# Reshaping a minibinder against tRNA pseudouridine synthase A

A phenylalanine projects from one of the target's loops, with an arginine beside it and the binder's helices gathered around its ring. The target is tRNA pseudouridine synthase A from a candidate division WOR-3 bacterium, and the binder has 72 residues. Every structure and binding effect here is a computed prediction, plausible but never measured.

Target sequence: MVIKGIVEYDGTDFYGWQIQKDQRTVQGVLKEALETLLKGIDFRLIGASRTDTGVHAENQVFSLHIQQDLDIELPKFKKALNAILPQDVYVKSLEFVSNDFHARFSAKSKIYRYRILDGKRSPLRSRYVWELPYRLDEAVLSQCAKLIRGEIDFSFLEMVKEKEVKKVWFYAAYWEREKDEMVFYVEGSHFLYRLVRVLVGSMIYSYRKFSNCKFFENFLQGKEKRVIVAPAKGLTLLEVKY

Starting binder: EEKGRIIYYLDDKDGDEFEAYKLDDEEEESEDDKMNESDYEIVKKFLKENPDLPPPLIEYLKNHMRKFLESQ

Predicted structure:
Amino acid sequence: MVIKGIVEYDGTDFYGWQIQKDQRTVQGVLKEALETLLKGIDFRLIGASRTDTGVHAENQVFSLHIQQDLDIELPKFKKALNAILPQDVYVKSLEFVSNDFHARFSAKSKIYRYRILDGKRSPLRSRYVWELPYRLDEAVLSQCAKLIRGEIDFSFLEMVKEKEVKKVWFYAAYWEREKDEMVFYVEGSHFLYRLVRVLVGSMIYSYRKFSNCKFFENFLQGKEKRVIVAPAKGLTLLEVKY
Amino acid sequence: EEKGRIIYYLDDKDGDEFEAYKLDDEEEESEDDKMNESDYEIVKKFLKENPDLPPPLIEYLKNHMRKFLESQ
């Protein structure tokens, strides 16, 4: 049987989604809670996206694969699961799905948001935004984001093993001024390691140092060797589409 | 200094605050993410039912299928 779940988490105190030896991870705390409730029943827990250390999620998707057909009441199971989970993780929904569902491989796209608070600090928002001491120009950043459309080949990035597919399809990428925040949205087919944070970092660097998109354009063409990575705390996984 | 890793901390002198990173090999820790035979059949069916997916996504999924076959 397969159960699809949607989970929200504040990533601040996690070393990412993926279980790692001796590290606090979202998958780790979720798996421990499930082991408690399923009492020795074997299961697989698969996340749609492997979010990095400090990255947040509003709607991370997981699939729970149990080789047995159990008589589970999902509302009670969800309540029990959330009662065990730490305060920084919350399961928003559970549903039975087809045995043909896989949280990672059935996904058609993922949507990320990156939040920047430009020109000031906010202790109350600091865990969820990148605070910059200068103001950003939406017009310049929007021009940069237009370069992130359709198929882009990231083979020039040496952070991924030779057997990894480095081409990505971008359905949308744009900046939007939201009150005192400059916010980046991106929808892609799949995402390479730290890719959204690299895109944001490179666009901000291009704007800050050159007041244009030339650095960013050269980066996308593999002509720029500098890889600038924006802080994890500004990044949130918004949605996974199936 | 680690080969093939370039980490930039954007410019504290201008008041910028980027996280300084060393790139790591976290992609290699995907034991739970490794495709099994059931996953292989799911992806095979998914590709057949969705012929209009973007080529990069098709290539990504087929690459995982290839890795599974090579590990048999």

Substitutions are always in the binder, and each variant is built from and compared with the best design so far.

## 1. R5F, D25P, E29L

Binder R5 and D25 have no steady partners, and E29 grazes target R50. Under these substitutions, the predicted interface becomes neither stronger nor weaker. F5 settles against target E158 and M159, and L29 against R50, but the pose shifts and binder D33 loses its salt bridge to target R50. Gains and losses may cancel.

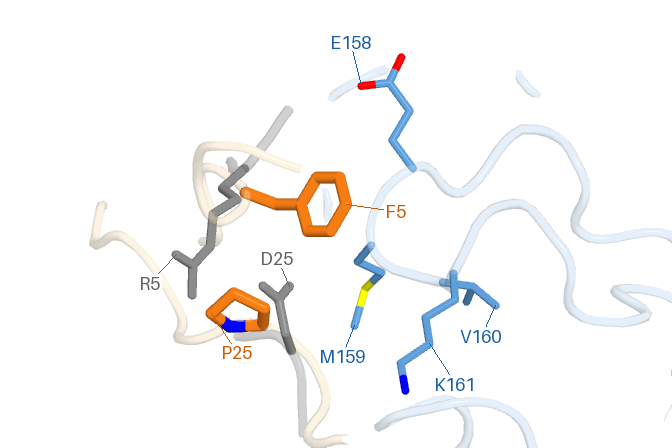
R5F and D25P near target E158, M159 and K161, with old side chains gray, new ones orange and target residues blue. The close-ups each come from a single predicted structure, whose polar contacts are dashed; the text goes by what most predictions agree on, which may be fewer bonds.

## 2. E17L, E26D, E27V

Binder E17 and E26 lack steady contacts, while E27 rests on target Y193. Modelled binding holds. D26 reaches target K161, and V27 moves to Q18 and Q20. Binder E29 pairs with target R104 as binder D33 loses both its salt bridges, apparently an even trade.

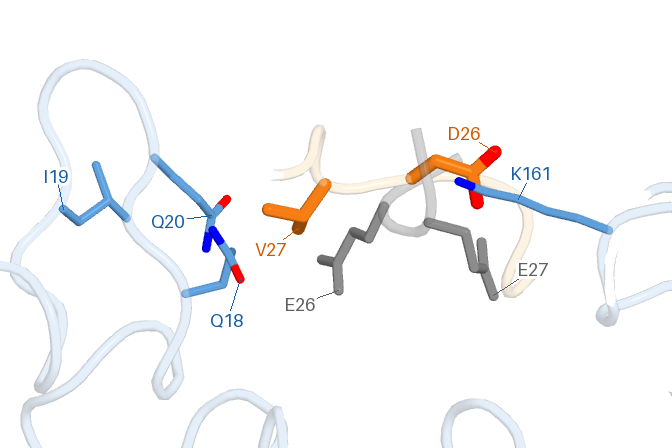
E27V and E26D near target Q18, Q20 and K161, with the old binder laid onto the new pose.

## 3. R5F, E29L

Binder R5 is again unpartnered, and E29 skims target R50. This pair is predicted to be neutral for binding. F5 covers target E158, M159 and V227, and L29 meets R50, perhaps only offsetting binder D33's lost salt bridge to that arginine.

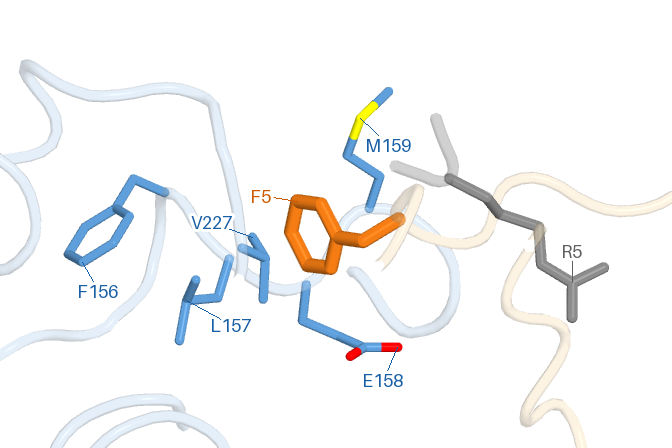
R5F beside target E158, M159 and V227.

## 4. D16M, E19T, H64E

Binder D16 touches target Y134 and pairs with R208, binder E19 is free, and binder H64 lies on target F105. The computed interface stays about as strong. M16 finds target Y205 and K209, while E64 keeps F105 and pairs with R104. One salt bridge seems to replace another.

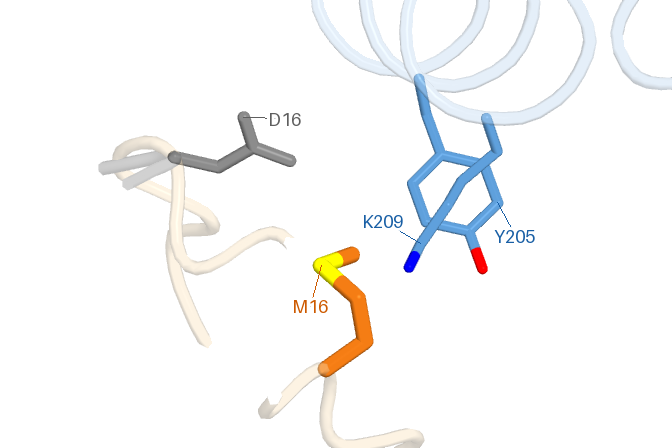
D16M near target Y205 and K209, with the old binder laid onto the new pose.

## 5. G4M, L23M, D33E

Binder G4 brushes target E158, binder L23 contacts target M159, and binder D33 pairs with target R50 and R104. Predicted binding is essentially unchanged. The pose shifts, M23 adds target Y193, and E33 exchanges its salt bridges for hydrogen bonds to target Q27 and G47. New backbone bonds from binder Y8 to target V227 and V229 may help compensate. The starting design remains the best so far.

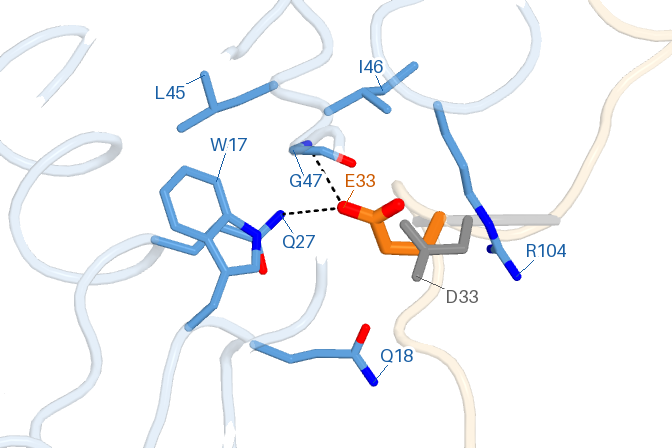
D33E among target Q27, I46, G47 and R104.

## 6. D25P, E27P, H64E

Binder D25 has no steady contact, E27 leans on target Y193, and H64 on target F105. Together these substitutions are predicted to benefit binding, and they are carried forward.

The P25 backbone hydrogen-bonds to target Y193, and P27 fits against target Q20 and Y193. Binder E26 and E29 take over D33's salt bridges to target R50 and R104. E64 keeps target F105, though near the like charge of target E164. Proline restricts backbone motion, so the pair may hold this loop in a useful shape. Only E27P is absent from the earlier neutral variants, but it is not tested alone.

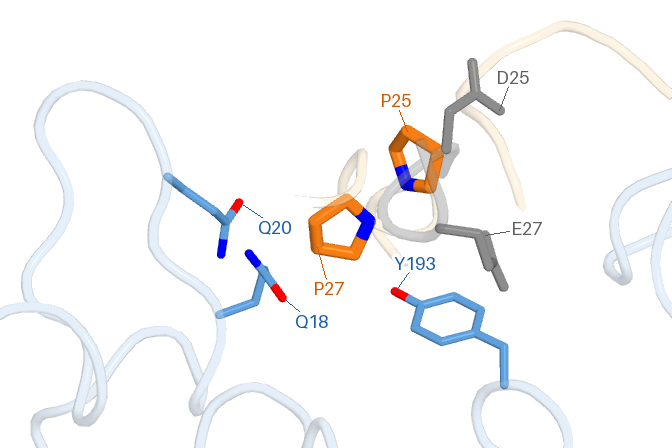
E27P and D25P near target Q18, Q20 and Y193, with the old binder laid onto the new pose.

## 7. D14E, P54G

Binder D14 grazes target R208, and binder P54 sits against target W169 and Y171. Under this pair, the modelled interface weakens. E14 only brushes target P133, and G54 retains just a trace of contact with Y171. Removing a rigid ring from an aromatic surface is the likelier cost.

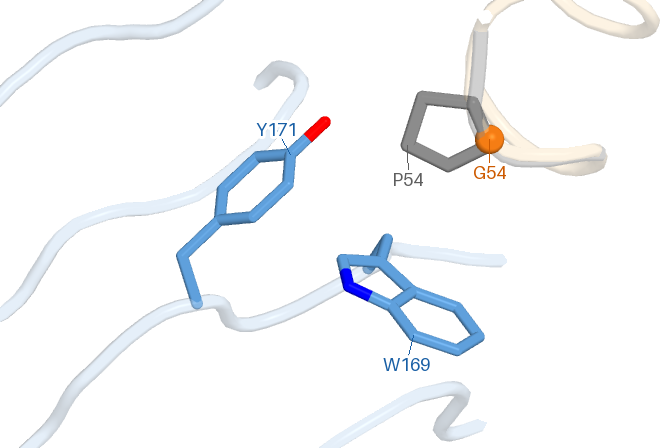
P54G beside target W169 and Y171.

## 8. E26L, K34E, K45H, P54T

Binder E26 pairs with target R50 and touches K161 and Y193. The binder's K34 backbone bonds to target R44, its K45 pairs with target D100, and its P54 meets target W169 and Y171. Predicted binding worsens. E34 and T54 preserve their contacts, but L26 keeps only Y193 and H45 hardly reaches D100. Two lost salt bridges probably contribute.

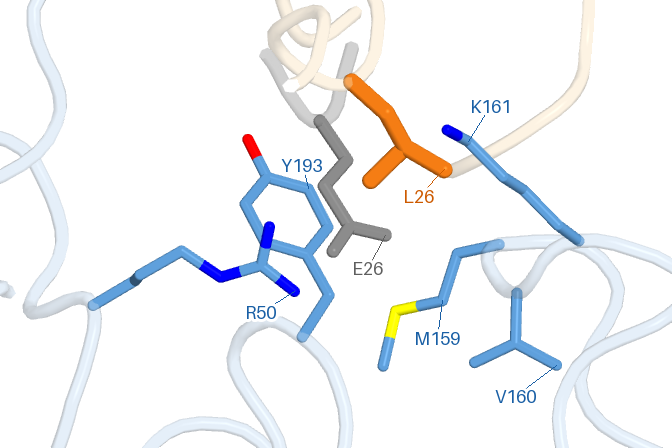
E26L near target R50, K161 and Y193.

## 9. R5F, F18L, D24P, S38K

Binder R5, F18 and S38 have no steady partners in this design, and the D24 backbone bonds to target Y193 and R194. This set is predicted to favor binding and becomes the best design so far.

F5 lies against target E158 and M159, and L18 nestles between target Y205 and I228. P24 gives up the backbone bonds, and K38 skims target N99. Binder I7 and L10 also gain target V229 and I204, respectively, so broader hydrophobic contact along the strands is a plausible explanation. R5F appeared in two neutral variants and may need these companions.

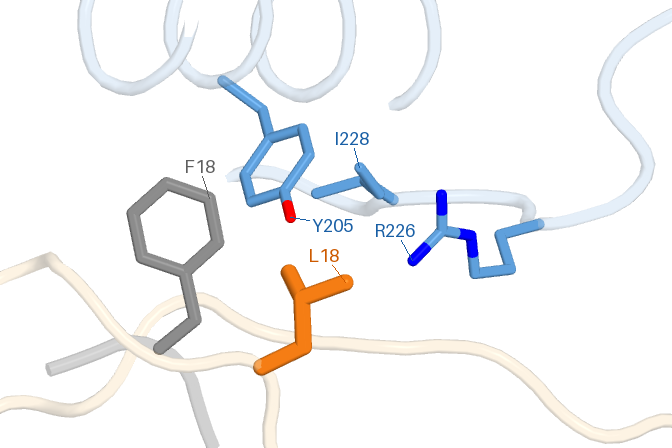
F18L near target Y205, R226 and I228, with the old binder laid onto the new pose.

## 10. E26L, E59P

Binder E26 pairs with target R50 and touches K161 and Y193, while binder E59 pairs with target K167 and touches V165. The predicted interface becomes far weaker. Both residues lose their salt bridges, although binder E29 picks up target R50. Proline also lacks the backbone hydrogen a helix uses, so P59 may distort the second helix.

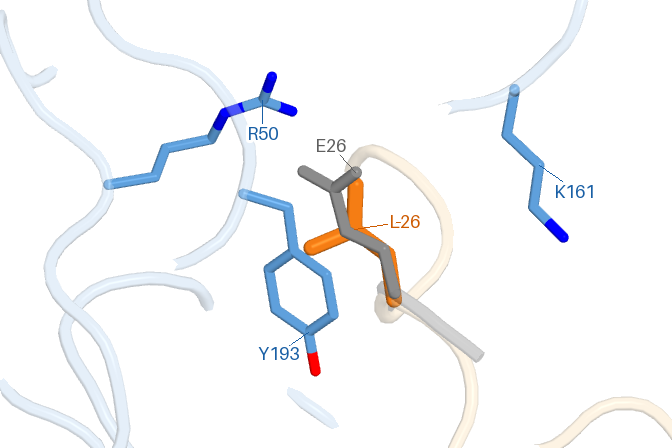
E26L beside target R50, K161 and Y193.

## 11. Y9Q, L23V

Binder Y9 hydrogen-bonds to target R194 and R197 and touches V229. Binder L23 contacts target M159, Y193 and R194. Computed binding improves, and both substitutions are kept.

Q9 only grazes target R197 and V229, and V23 retains just R194, so their own contacts do not explain the gain. Smaller side chains may let neighbors settle: binder L18 reaches target R226, and binder P27 and S30 gain hydrogen bonds to target R50 and Q18.

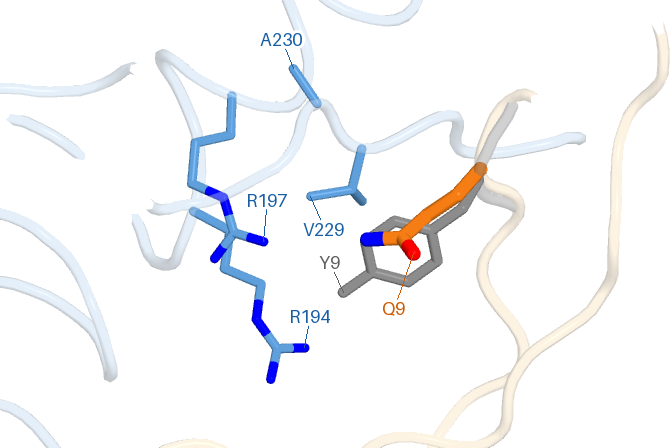
Y9Q near target R194, R197 and V229.

## 12. Q9L, P24Q, P56Y, E59R

Binder Q9 skims target R197 and V229, and binder P24 skims target Y193 and R194. Binder P56 fits among target E151, K167, V168 and W169, and binder E59 pairs with target K167. These substitutions are predicted to be strongly detrimental.

L9 meets target V229, Y56 hydrogen-bonds to target Y171, and R59 pairs with target E151. Still, bulky tyrosine leaves much of the proline's niche, and arginine puts positive charge beside target K167, either of which could outweigh the additions.

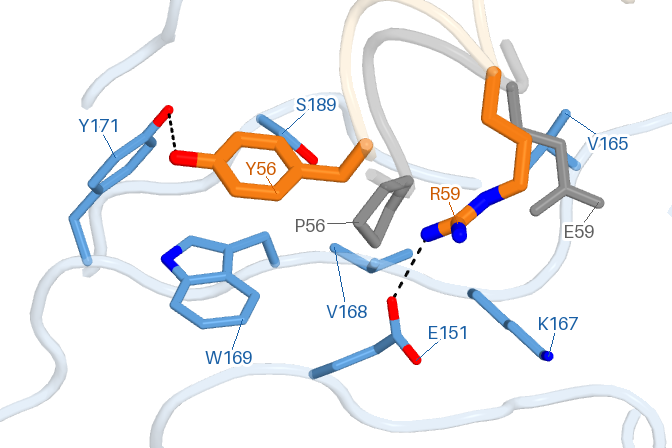
P56Y and E59R near target E151, K167, W169 and Y171.

## 13. L53N, E59V, Y60T

Binder L53 rests on target K108, binder E59 on target V165 while pairing with K167, and binder Y60 on target H190. The modelled interface weakens. T60 hydrogen-bonds to H190, but N53 nearly leaves K108 and V59 loses the salt bridge. Valine and threonine, branched close to the backbone, may also suit the helix poorly.

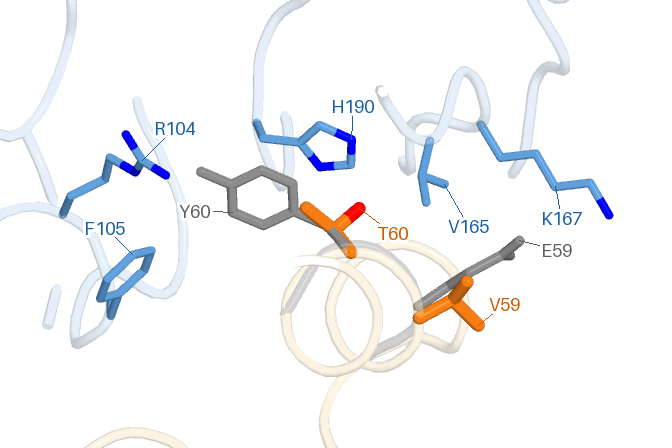
Y60T and E59V near target V165, K167 and H190.

## 14. F5R, Q9Y, P25D, K67R

Binder F5 covers target E158 and M159, binder Q9 and P25 lightly touch target R197, V229 and Y193, and binder K67 pairs with target E164. Predicted binding declines. Y9 meets target V229, but R5 leaves M159 and R67 loses the salt bridge. Three of these changes undo accepted substitutions, which hints at their value without separating them from K67R.

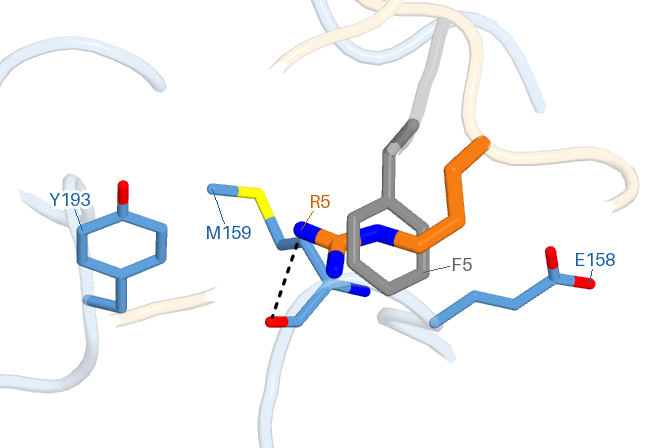
F5R near target E158 and M159.

## 15. L18F, P27S, K38L, E59G

Binder L18 contacts target Y205, R226 and I228. Binder P27 touches target Q20 and Y193 and bonds to R50, binder K38 grazes target N99, and binder E59 pairs with target K167. This combination is predicted to harm binding greatly.

F18 trades target R226 and I228 for K209, S27 leaves Y193, and G59 loses the salt bridge. Serine and glycine probably also loosen the loop and helix.

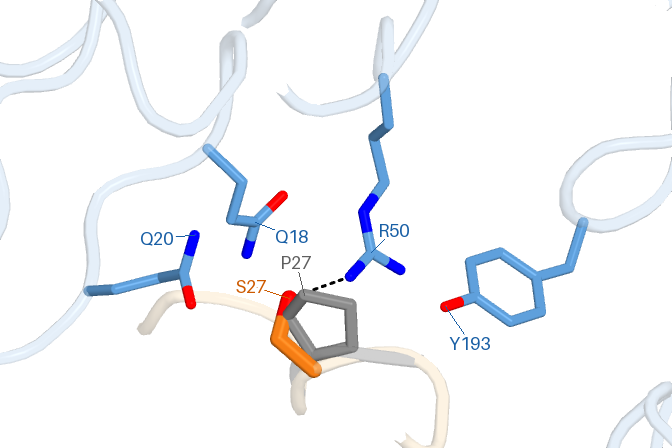
P27S among target Q20, R50 and Y193.

## 16. F5L, D16S, L18Y, D39Y

Binder F5 contacts target E158 and M159, and binder L18 contacts target Y205, R226 and I228. Binder D16 pairs with target R208, and binder D39 with target R44 beside H102 and F105. The interface is expected to be far weaker. The binder cannot be placed reliably, so new contacts are unknown. Removing two paired acids and adding two bulky rings could each contribute.

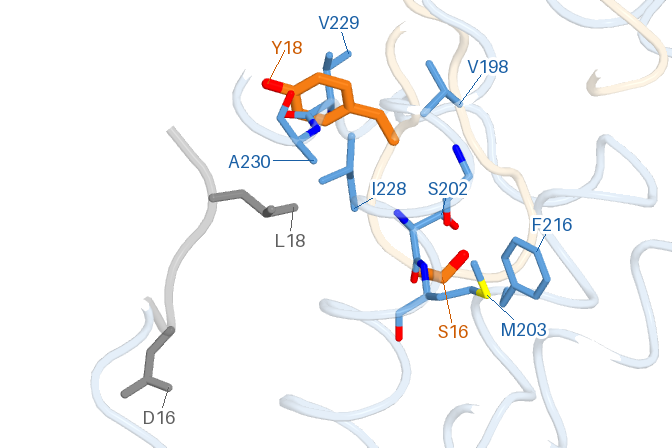
L18Y and D16S with target M203, I228 and V229, the variant laid onto the earlier design's pose.

## 17. E26F, D39N

Binder E26 pairs with target R50 and touches K161 and Y193, while binder D39 pairs with target R44 and touches H102 and F105. Modelled binding worsens. F26 still meets R50 and Y193, but N39 only brushes its former partners. Neither can form a salt bridge, and since asparagine matches aspartate in size, charge is a likely factor.

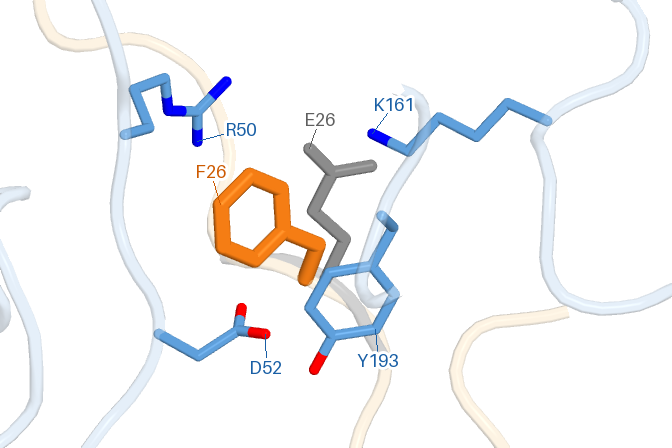
E26F near target R50, K161 and Y193.

## The resulting design

The overall best is variant 11, carrying R5F, Y9Q, F18L, L23V, D24P, D25P, E27P, S38K and H64E. It is predicted to bind far better than the start, with a confidently modelled interface.

Final binder: EEKGFIIYQLDDKDGDELEAYKVPPEPEESEDDKMNEKDYEIVKKFLKENPDLPPPLIEYLKNEMRKFLESQ

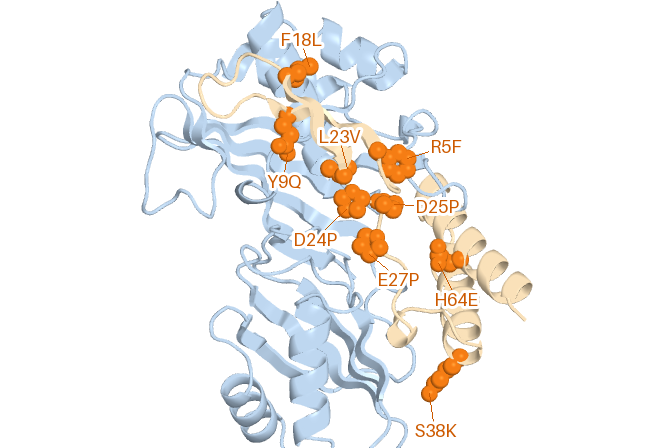
The final complex, with the target pale blue, the binder pale orange and side chains that differ from the start as orange spheres.

## What this target wants

The predictions favor acids facing the target's basic residues: binder E26 at target R50, D39 at R44, and E59 at K167. Every variant removing one of these established pairs fares worse, although always with other substitutions present. Binder K45 and K67 supply the opposite charge to target D100 and E164.

Nonpolar side chains carry much of the rest. Binder M35, V43 and L61 surround target F105, while binder P54 and P56 fit the patch around target W169. On the strands, the predictions favor F5 against target M159, leucine over an aromatic at 18, and the smaller Q9 and V23, with binder Y8 bonding to the backbone of target V227 and V229. Prolines at binder 24, 25 and 27 appear to suit the loop beside target Y193.

The predictions argue against stripping the paired charges, replacing P54 or P56, or putting proline or glycine at 59 in the helix. Added contacts alone do not ensure better predicted binding.